The target was the TnpV protein from a Clostridiaceae bacterium.

Target sequence: MKTLFEESDGTYKTQNNYLISDLVLSTETELSLGKYAMIHRAYLEQHKRIVDNNLLASGKLDEYLYEIEQTALVKLKNITKQIAIKQGVTELLKVKDQIQWVRLINNIKNQAEEIIFSELIYK

Starting nanobody, numbered sequentially rather than by an antibody scheme: QVQLQESGGGLVQTGGSLRLSCKASGRTSSIYRMAWSRQAPGKQREFVASINWALDTTYYSGSVKGRFTVSRDNAKETVYLQMNDLKPEDSAVYYCAAASGYSFGENLEDYEYWGRGTQVTVSS

Predicted starting complex, target first:
């Protein structure tokens, strides 16, 4: 069992989700949220003030940001997989030429991340 | 732009079932959440159900929970509303809606795109 502090990226929890989210928001919100949630919150603060204020006032900001992070992670995995299939980057290539496989996958992940920023995070 | 087209409405007996469809077109890759709402004559539009376009997270109004199921087929860019155990008070025009972000699900004010609606009439 890992402590919440040791899992500041928000991937492991020893308590139910809403309790962990409340603790993160009240004490270490910026340090405990995932990358995509934090970038999106900054975007809301700068460009979507009414939305940010409504979520904050209603107490639902943490739940929303958690859902944004999970949505981004799922989209990253799925888009990466789709691009890899289209470009022929397979498990067979991984076995035969691991160095090239890693380079191609990293490039594909960067492409997928750009899509996620434009379609989800900077919205 | 996102355009939304509902279908599947009609007349059904109390206790019956209907399945509504909502086809999205245009810039659908930016959709974050889809929702169903309804409006009966002389009443305000009310939230029915919503679903995250990438996750399985759903929300339902209390009046339909347990009887209605929202689902999605991203390959067809379509969201569905399966309505079971229909009651006369479910009679309304049902509207499909989409939000491109910052929606928590139940707040219809968060939805930017709306369909034309499809009539559901539940007879006694």

All structures and effects on binding described here came from a structure prediction model and were not measured.

## Mutant 1: F104M

F104M, in CDR3 of the starting binder, strengthened the modelled interaction. The phenylalanine had rested against target K60 and Y64, whereas methionine lay against K60 and target L55. A flexible hydrophobic chain may have fitted this surface better than a rigid ring. This mutant became the reference.

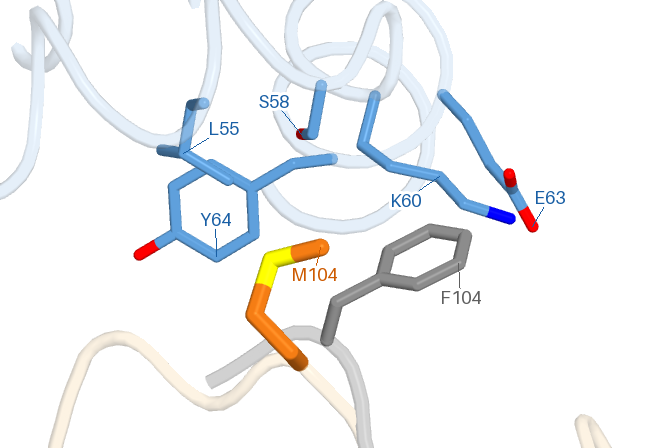
F104M is shown with the old side chain in gray, the new one in orange, and target L55, S58, K60, E63 and Y64 in blue. These views use one predicted model apiece and draw its polar contacts as dashes; the text follows the consensus of the predictions, so the two can differ.

## Mutant 2: S29G

S29G, in CDR1, left predicted binding essentially unchanged. Glycine gave up the serine's hydrogen bond to target E119 but kept the backbone hydrogen bond to target K75, suggesting that the hydroxyl contributed little. The reference stayed as it was.

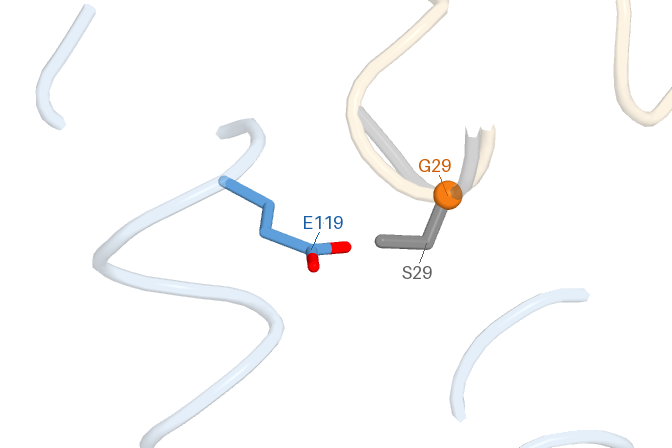
S29G is shown beside target E119.

## Mutant 3: S29N, Y102W

The calculation disfavored S29N with Y102W. Binder N29 hydrogen-bonded to target Q82 in place of E119. In CDR3, Y102 had touched target V51 and Y64, while tryptophan touched target L55, Y64 and I68 and hydrogen-bonded to E67. These new contacts did not explain the decline, and neither substitution was kept.

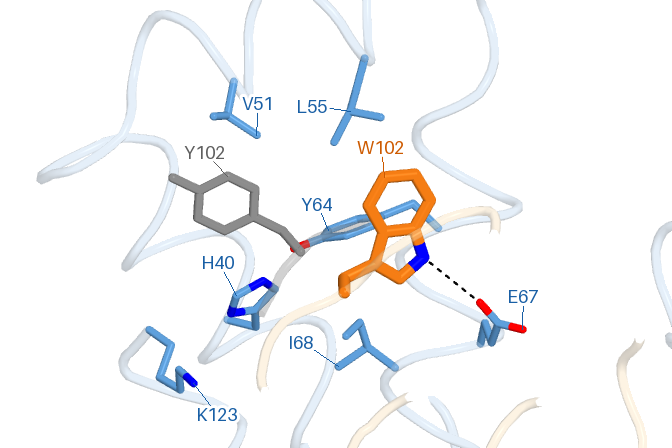
Y102W is shown among target H40, V51, L55, Y64, E67, I68 and K123.

## Mutant 4: Y32D, L55V, S100R

With Y32D, L55V and S100R in the binder, the modelled interface deteriorated sharply. Y32 in CDR1 had hydrogen-bonded to target E67 and nestled among E67, I68, T71 and L120. Aspartate traded all this for a salt bridge to target K75, and the pose shifted. V55 in CDR2 lost touch with target T71, and R100 in CDR3 found no stable partner. Losing the aromatic ring was a plausible cause, though it was not tested alone. The mutant was dropped.

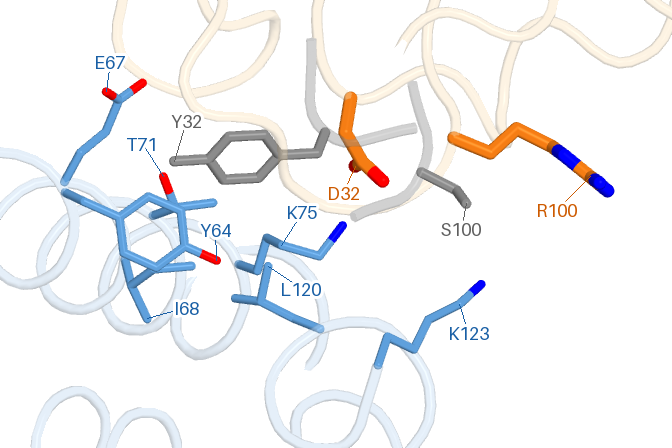
Y32D and S100R are shown with target Y64, E67, I68, T71, K75, L120 and K123.

## Mutant 5: R33K, L55H

R33K and L55H together were predicted to diminish binding greatly, and the model could no longer place the binder reliably. In the reference, R33 in CDR1 formed a salt bridge with target E67, and binder L55 lay across target Q70, T71 and V74. Lysine kept the charge without arginine's reach, and histidine was more polar than leucine. Either could have mattered, and both were discarded.

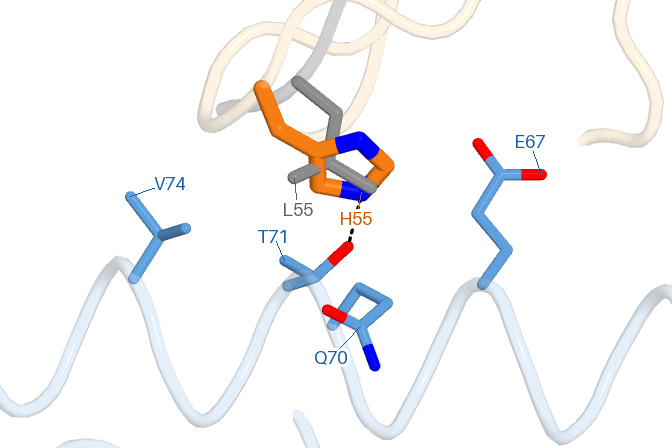
Binder L55H is shown near target E67, Q70, T71 and V74.

## Mutant 6: S30F, N52S

The pair S30F and N52S was strongly disfavored and gave no trustworthy binding mode. Binder S30 in CDR1 had only grazed target E119 and K123, while N52 in CDR2 had hydrogen-bonded to target T71. Phenylalanine may have crowded the interface, or serine may have been too short to replace the amide. The reference was retained.

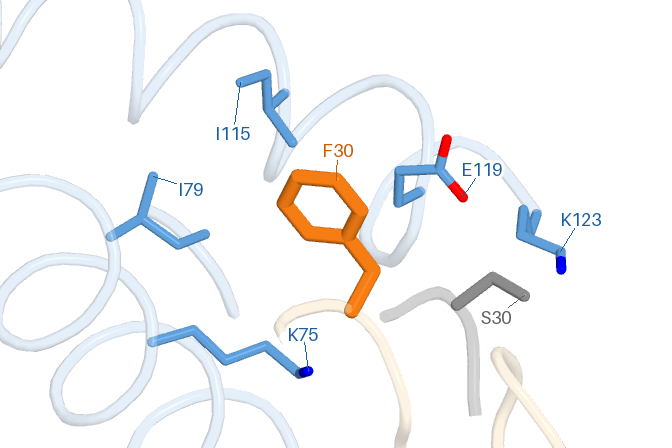
S30F is shown near target K75, I79, I115, E119 and K123.

## Mutant 7: Y59L, S100T, Y102L

The modelled interaction got weaker with Y59L, S100T and Y102L. Leucine at CDR2 position 59 could not maintain the tyrosine's hydrogen bond to target E63. Binder T100 hydrogen-bonded to target K123, which serine had only brushed, and L102 touched target H40, Y64 and I68 instead of V51 and Y64. The lost bond may have outweighed these gains, but the effects could not be separated. None of the substitutions was carried forward.

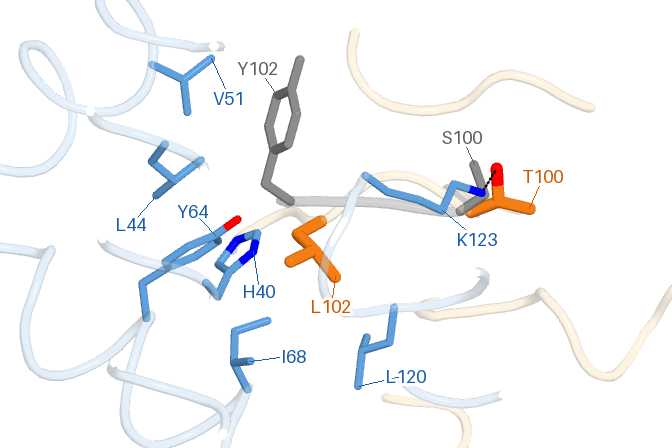
Y102L and S100T are shown with target H40, L44, V51, Y64, I68, L120 and K123.

## Mutant 8: T57E

T57E, in CDR2, was predicted to diminish binding. Threonine had sat against target E67, so glutamate brought a negative charge close to another one. Repulsion was the likely cause, and T57 stayed.

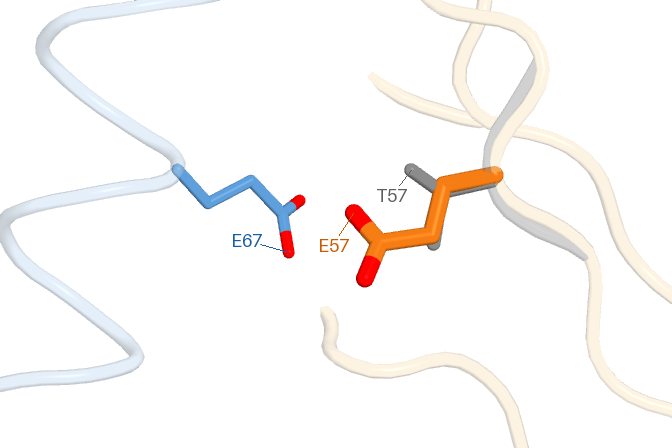
T57E is shown beside target E67, with the old binder laid onto the new pose.

## Mutant 9: L55K

Binder L55K alone made the modelled interaction much weaker. Leucine had covered target Q70, T71 and V74, but lysine touched only Q70, and binder Y102 also rearranged its contacts. The patch seemed to need a hydrophobic side chain large enough to span it, consistent with the earlier valine and histidine mutants. Leucine was kept.

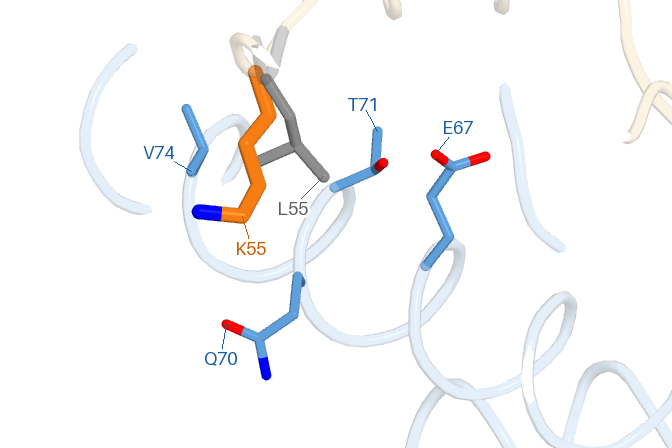
Binder L55K is shown with target E67, Q70, T71 and V74.

## Mutant 10: R27H, A54D

The modelled interface improved with R27H and A54D. In CDR1, R27 had lacked a stable partner, whereas histidine lay against target E119 and hydrogen-bonded to it. In CDR2, A54 had only skimmed target T71, V74 and K75, whereas aspartate settled against them and formed a salt bridge with K75. The backbone of binder I31 also gained a hydrogen bond to K75. Both substitutions supplied complementary polar groups, so either could have helped, and the pair entered the reference.

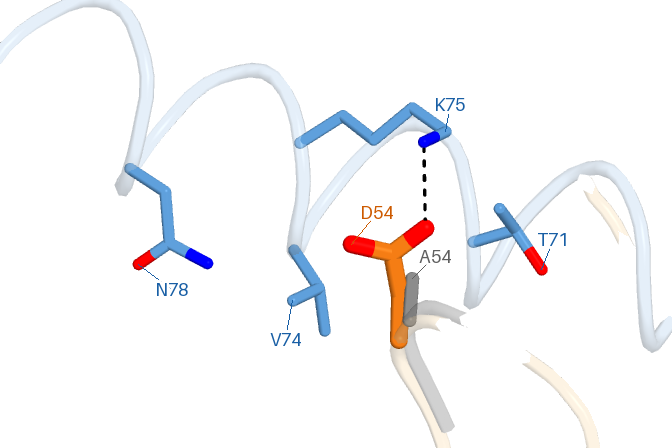
A54D is shown with target T71, V74, K75 and N78.

## Mutant 11: N52I, Y59Q, S103K

Predicted binding fell steeply with N52I, Y59Q and S103K. Binder I52 leaned on target E67 but could not make the asparagine's hydrogen bond to T71. Q59 lost a marginal contact with target E63, and CDR3 position 103 remained unengaged. Binder Y32 also lost its hold on E67, and S100 its bond to target K123. Removing the amide at 52 may have unsettled the surrounding network, although it was not the only change. The mutant was set aside.

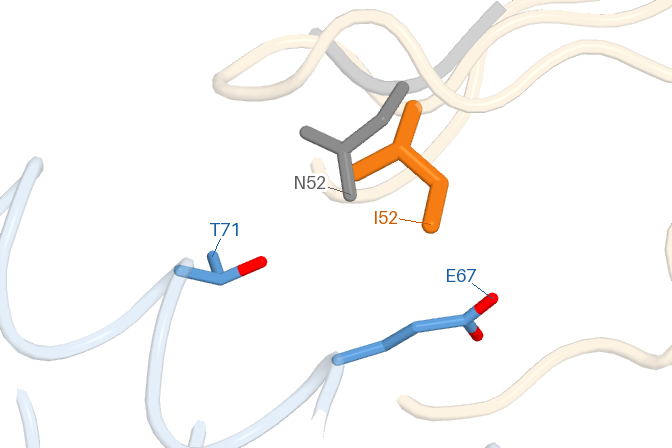
N52I is shown beside target E67 and T71.

## Mutant 12: S29Q, I31D, M104K

S29Q, I31D and M104K were heavily disfavored by the calculation, which found no dependable pose. Binder S29 and I31 had bonded to target K75 through their backbones, and M104 had no persistent contact in this reference, so the contacts did not account for the collapse. Replacing hydrophobic side chains with charged ones may have disturbed the loops. The reference did not change.

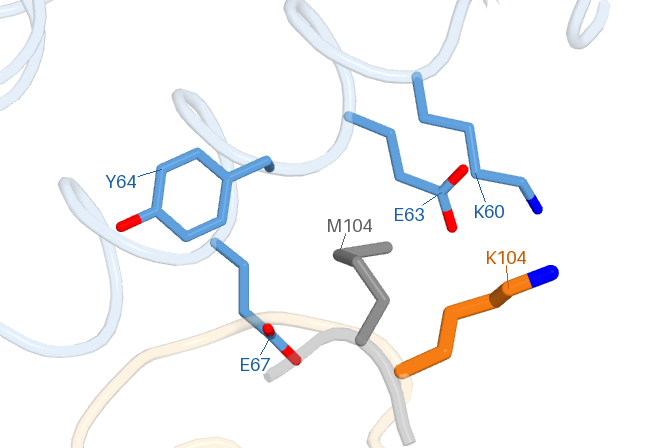
M104K is shown near target K60, E63, Y64 and E67, with the mutant laid onto the earlier design's pose.

## Mutant 13: E106Y

E106Y, in CDR3, made no appreciable difference to the modelled interaction. Neither side chain engaged the target consistently, although binder M104 regained contact with target K60. The substitution was not adopted from this mutant.

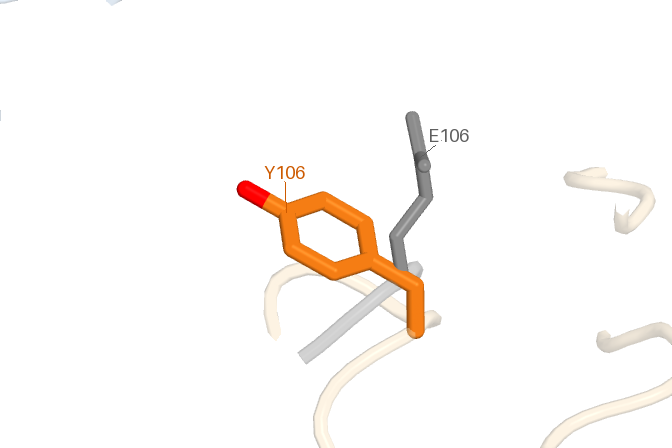
E106Y is shown with no target residue close enough to be drawn.

## Mutant 14: H27R, S100T, M104L

Combining H27R, S100T and M104L caused the modelled interface to deteriorate. Binder R27 formed a salt bridge with target E119 in place of histidine's close fit and hydrogen bond. T100 bonded to target K123 just as serine had, and L104 made only glancing contact with target L55 and K60. The histidine ring may have suited E119 better, but the contacts gave no clear cause. The mutant was not kept.

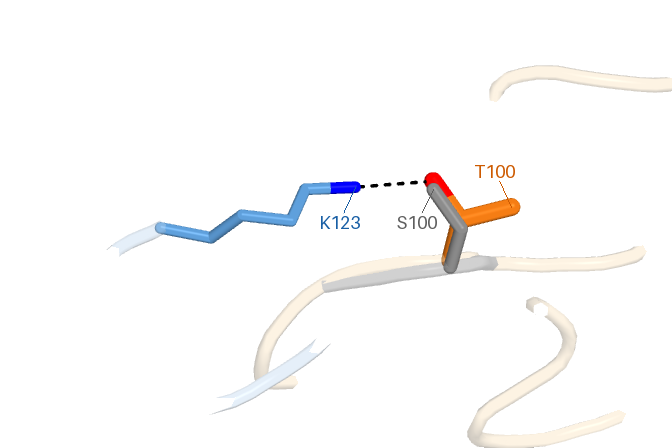
S100T is shown beside target K123, with the old binder laid onto the new pose.

## Mutant 15: N52D

N52D by itself was predicted to diminish binding severely, leaving the binder without a reliable placement. Asparagine had hydrogen-bonded to target T71. Aspartate had nearly the same shape, but lacked a side-chain donor and would have put a negative charge near target E67. A need for that donor at the right reach would also fit the serine and isoleucine mutants. N52 remained.

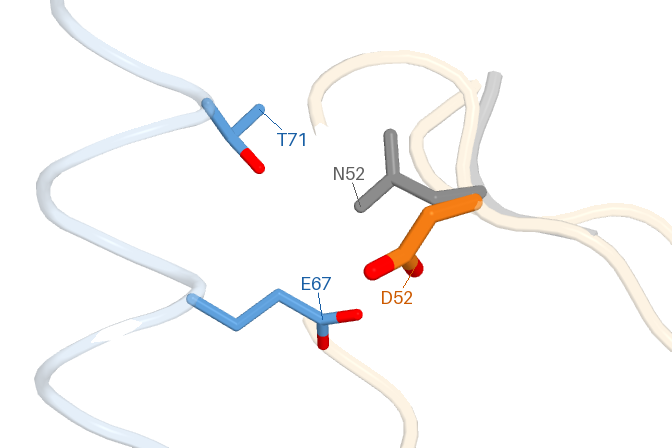
N52D is shown near target E67 and T71, with the mutant laid onto the earlier design's pose.

## Mutant 16: S29R, Y102A, E106Y

The calculation favored S29R, Y102A and E106Y together. Binder R29 kept the backbone bond to target K75, stretched along I115 and E119, and formed a salt bridge with E119. A102 sat against target Y64 and I68, where tyrosine had touched target L55 and Y64. Y106 only brushed target K60. Binder N52 gained a hydrogen bond to target E67 as Y32 lost its own, and M104 met K60.

Since E106Y alone had been neutral, the gain probably came from the arginine's charge and reach, a closer fit around the alanine, or both. This mutant became the reference.

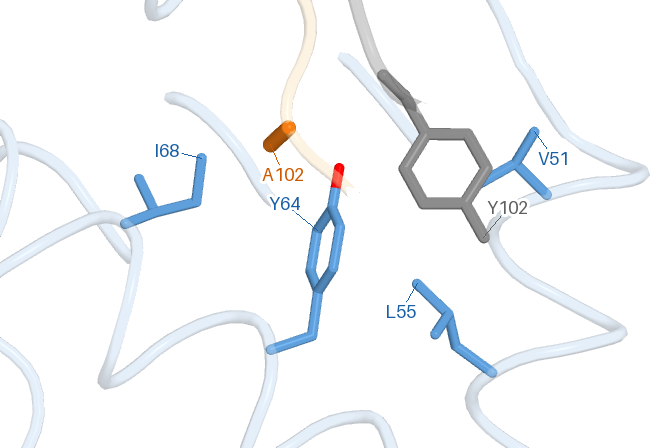
Y102A is shown with target V51, L55, Y64 and I68.

## Mutant 17: R33Y, D56T, A102I

R33Y, D56T and A102I greatly weakened the modelled interaction, and no convincing complex emerged. Tyrosine could not reproduce the salt bridge from binder R33 to target E67, and isoleucine may have crowded target Y64 and I68, where alanine had fitted. D56 in CDR2 had made no lasting contact. The cause was not isolated, and the mutant was dropped.

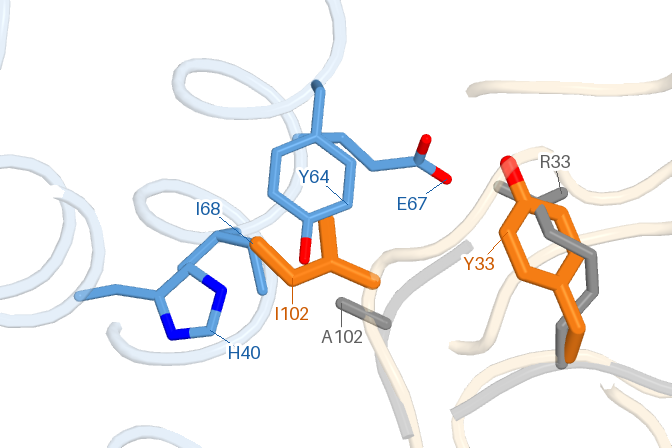
A102I and R33Y are shown near target H40, Y64, E67 and I68, with the mutant laid onto the earlier design's pose.

## The resulting design

Mutant 16 was the best overall, carrying R27H, S29R, A54D, Y102A, F104M and E106Y. Its interface was modelled with confidence, and it was predicted to bind far better than the starting nanobody.

Final sequence: QVQLQESGGGLVQTGGSLRLSCKASGHTRSIYRMAWSRQAPGKQREFVASINWDLDTTYYSGSVKGRFTVSRDNAKETVYLQMNDLKPEDSAVYYCAAASGASMGYNLEDYEYWGRGTQVTVSS

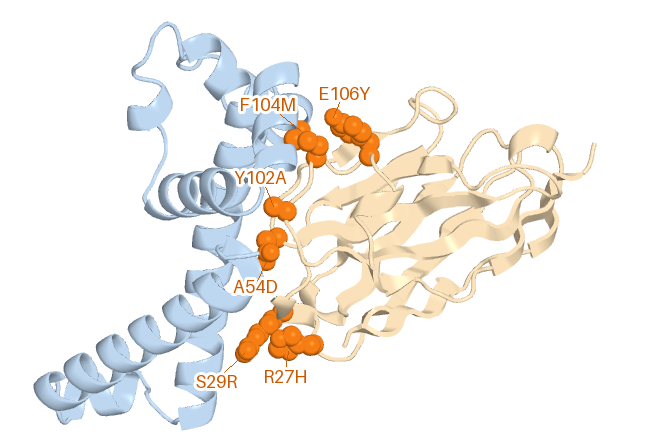
The final complex is shown with the target in pale blue, the binder in pale orange, and the side chains that differ from the start as orange spheres.

## What the predictions favored

Around target E67 and T71, the predictions favored hydrogen-bond donors and positive charge, supplied by binder N52 and R33. They disfavored acids nearby at binder positions 52 and 57. Every mutant that replaced R33 or Y32 fared much worse, though always alongside other substitutions.

Nonpolar contact came from binder Y32 against target I68, T71 and L120, from binder L55 over the Q70 and T71 patch, and from M104 beside target L55, K60 and Y64. Lysine at binder 55 was strongly disfavored, and methionine was preferred to phenylalanine at 104. Alanine sufficed at 102, where tryptophan, leucine and isoleucine appeared only in disfavored combinations.

Elsewhere, the favored mutants placed an acid at binder 54 opposite target K75, and histidine at 27 and arginine at 29 opposite target E119, although none was tested alone. The CDR1 backbone also held K75, while the hydroxyls of binder Y59 and S100 were placed to bond with target E63 and K123. Position 106 appeared to matter little.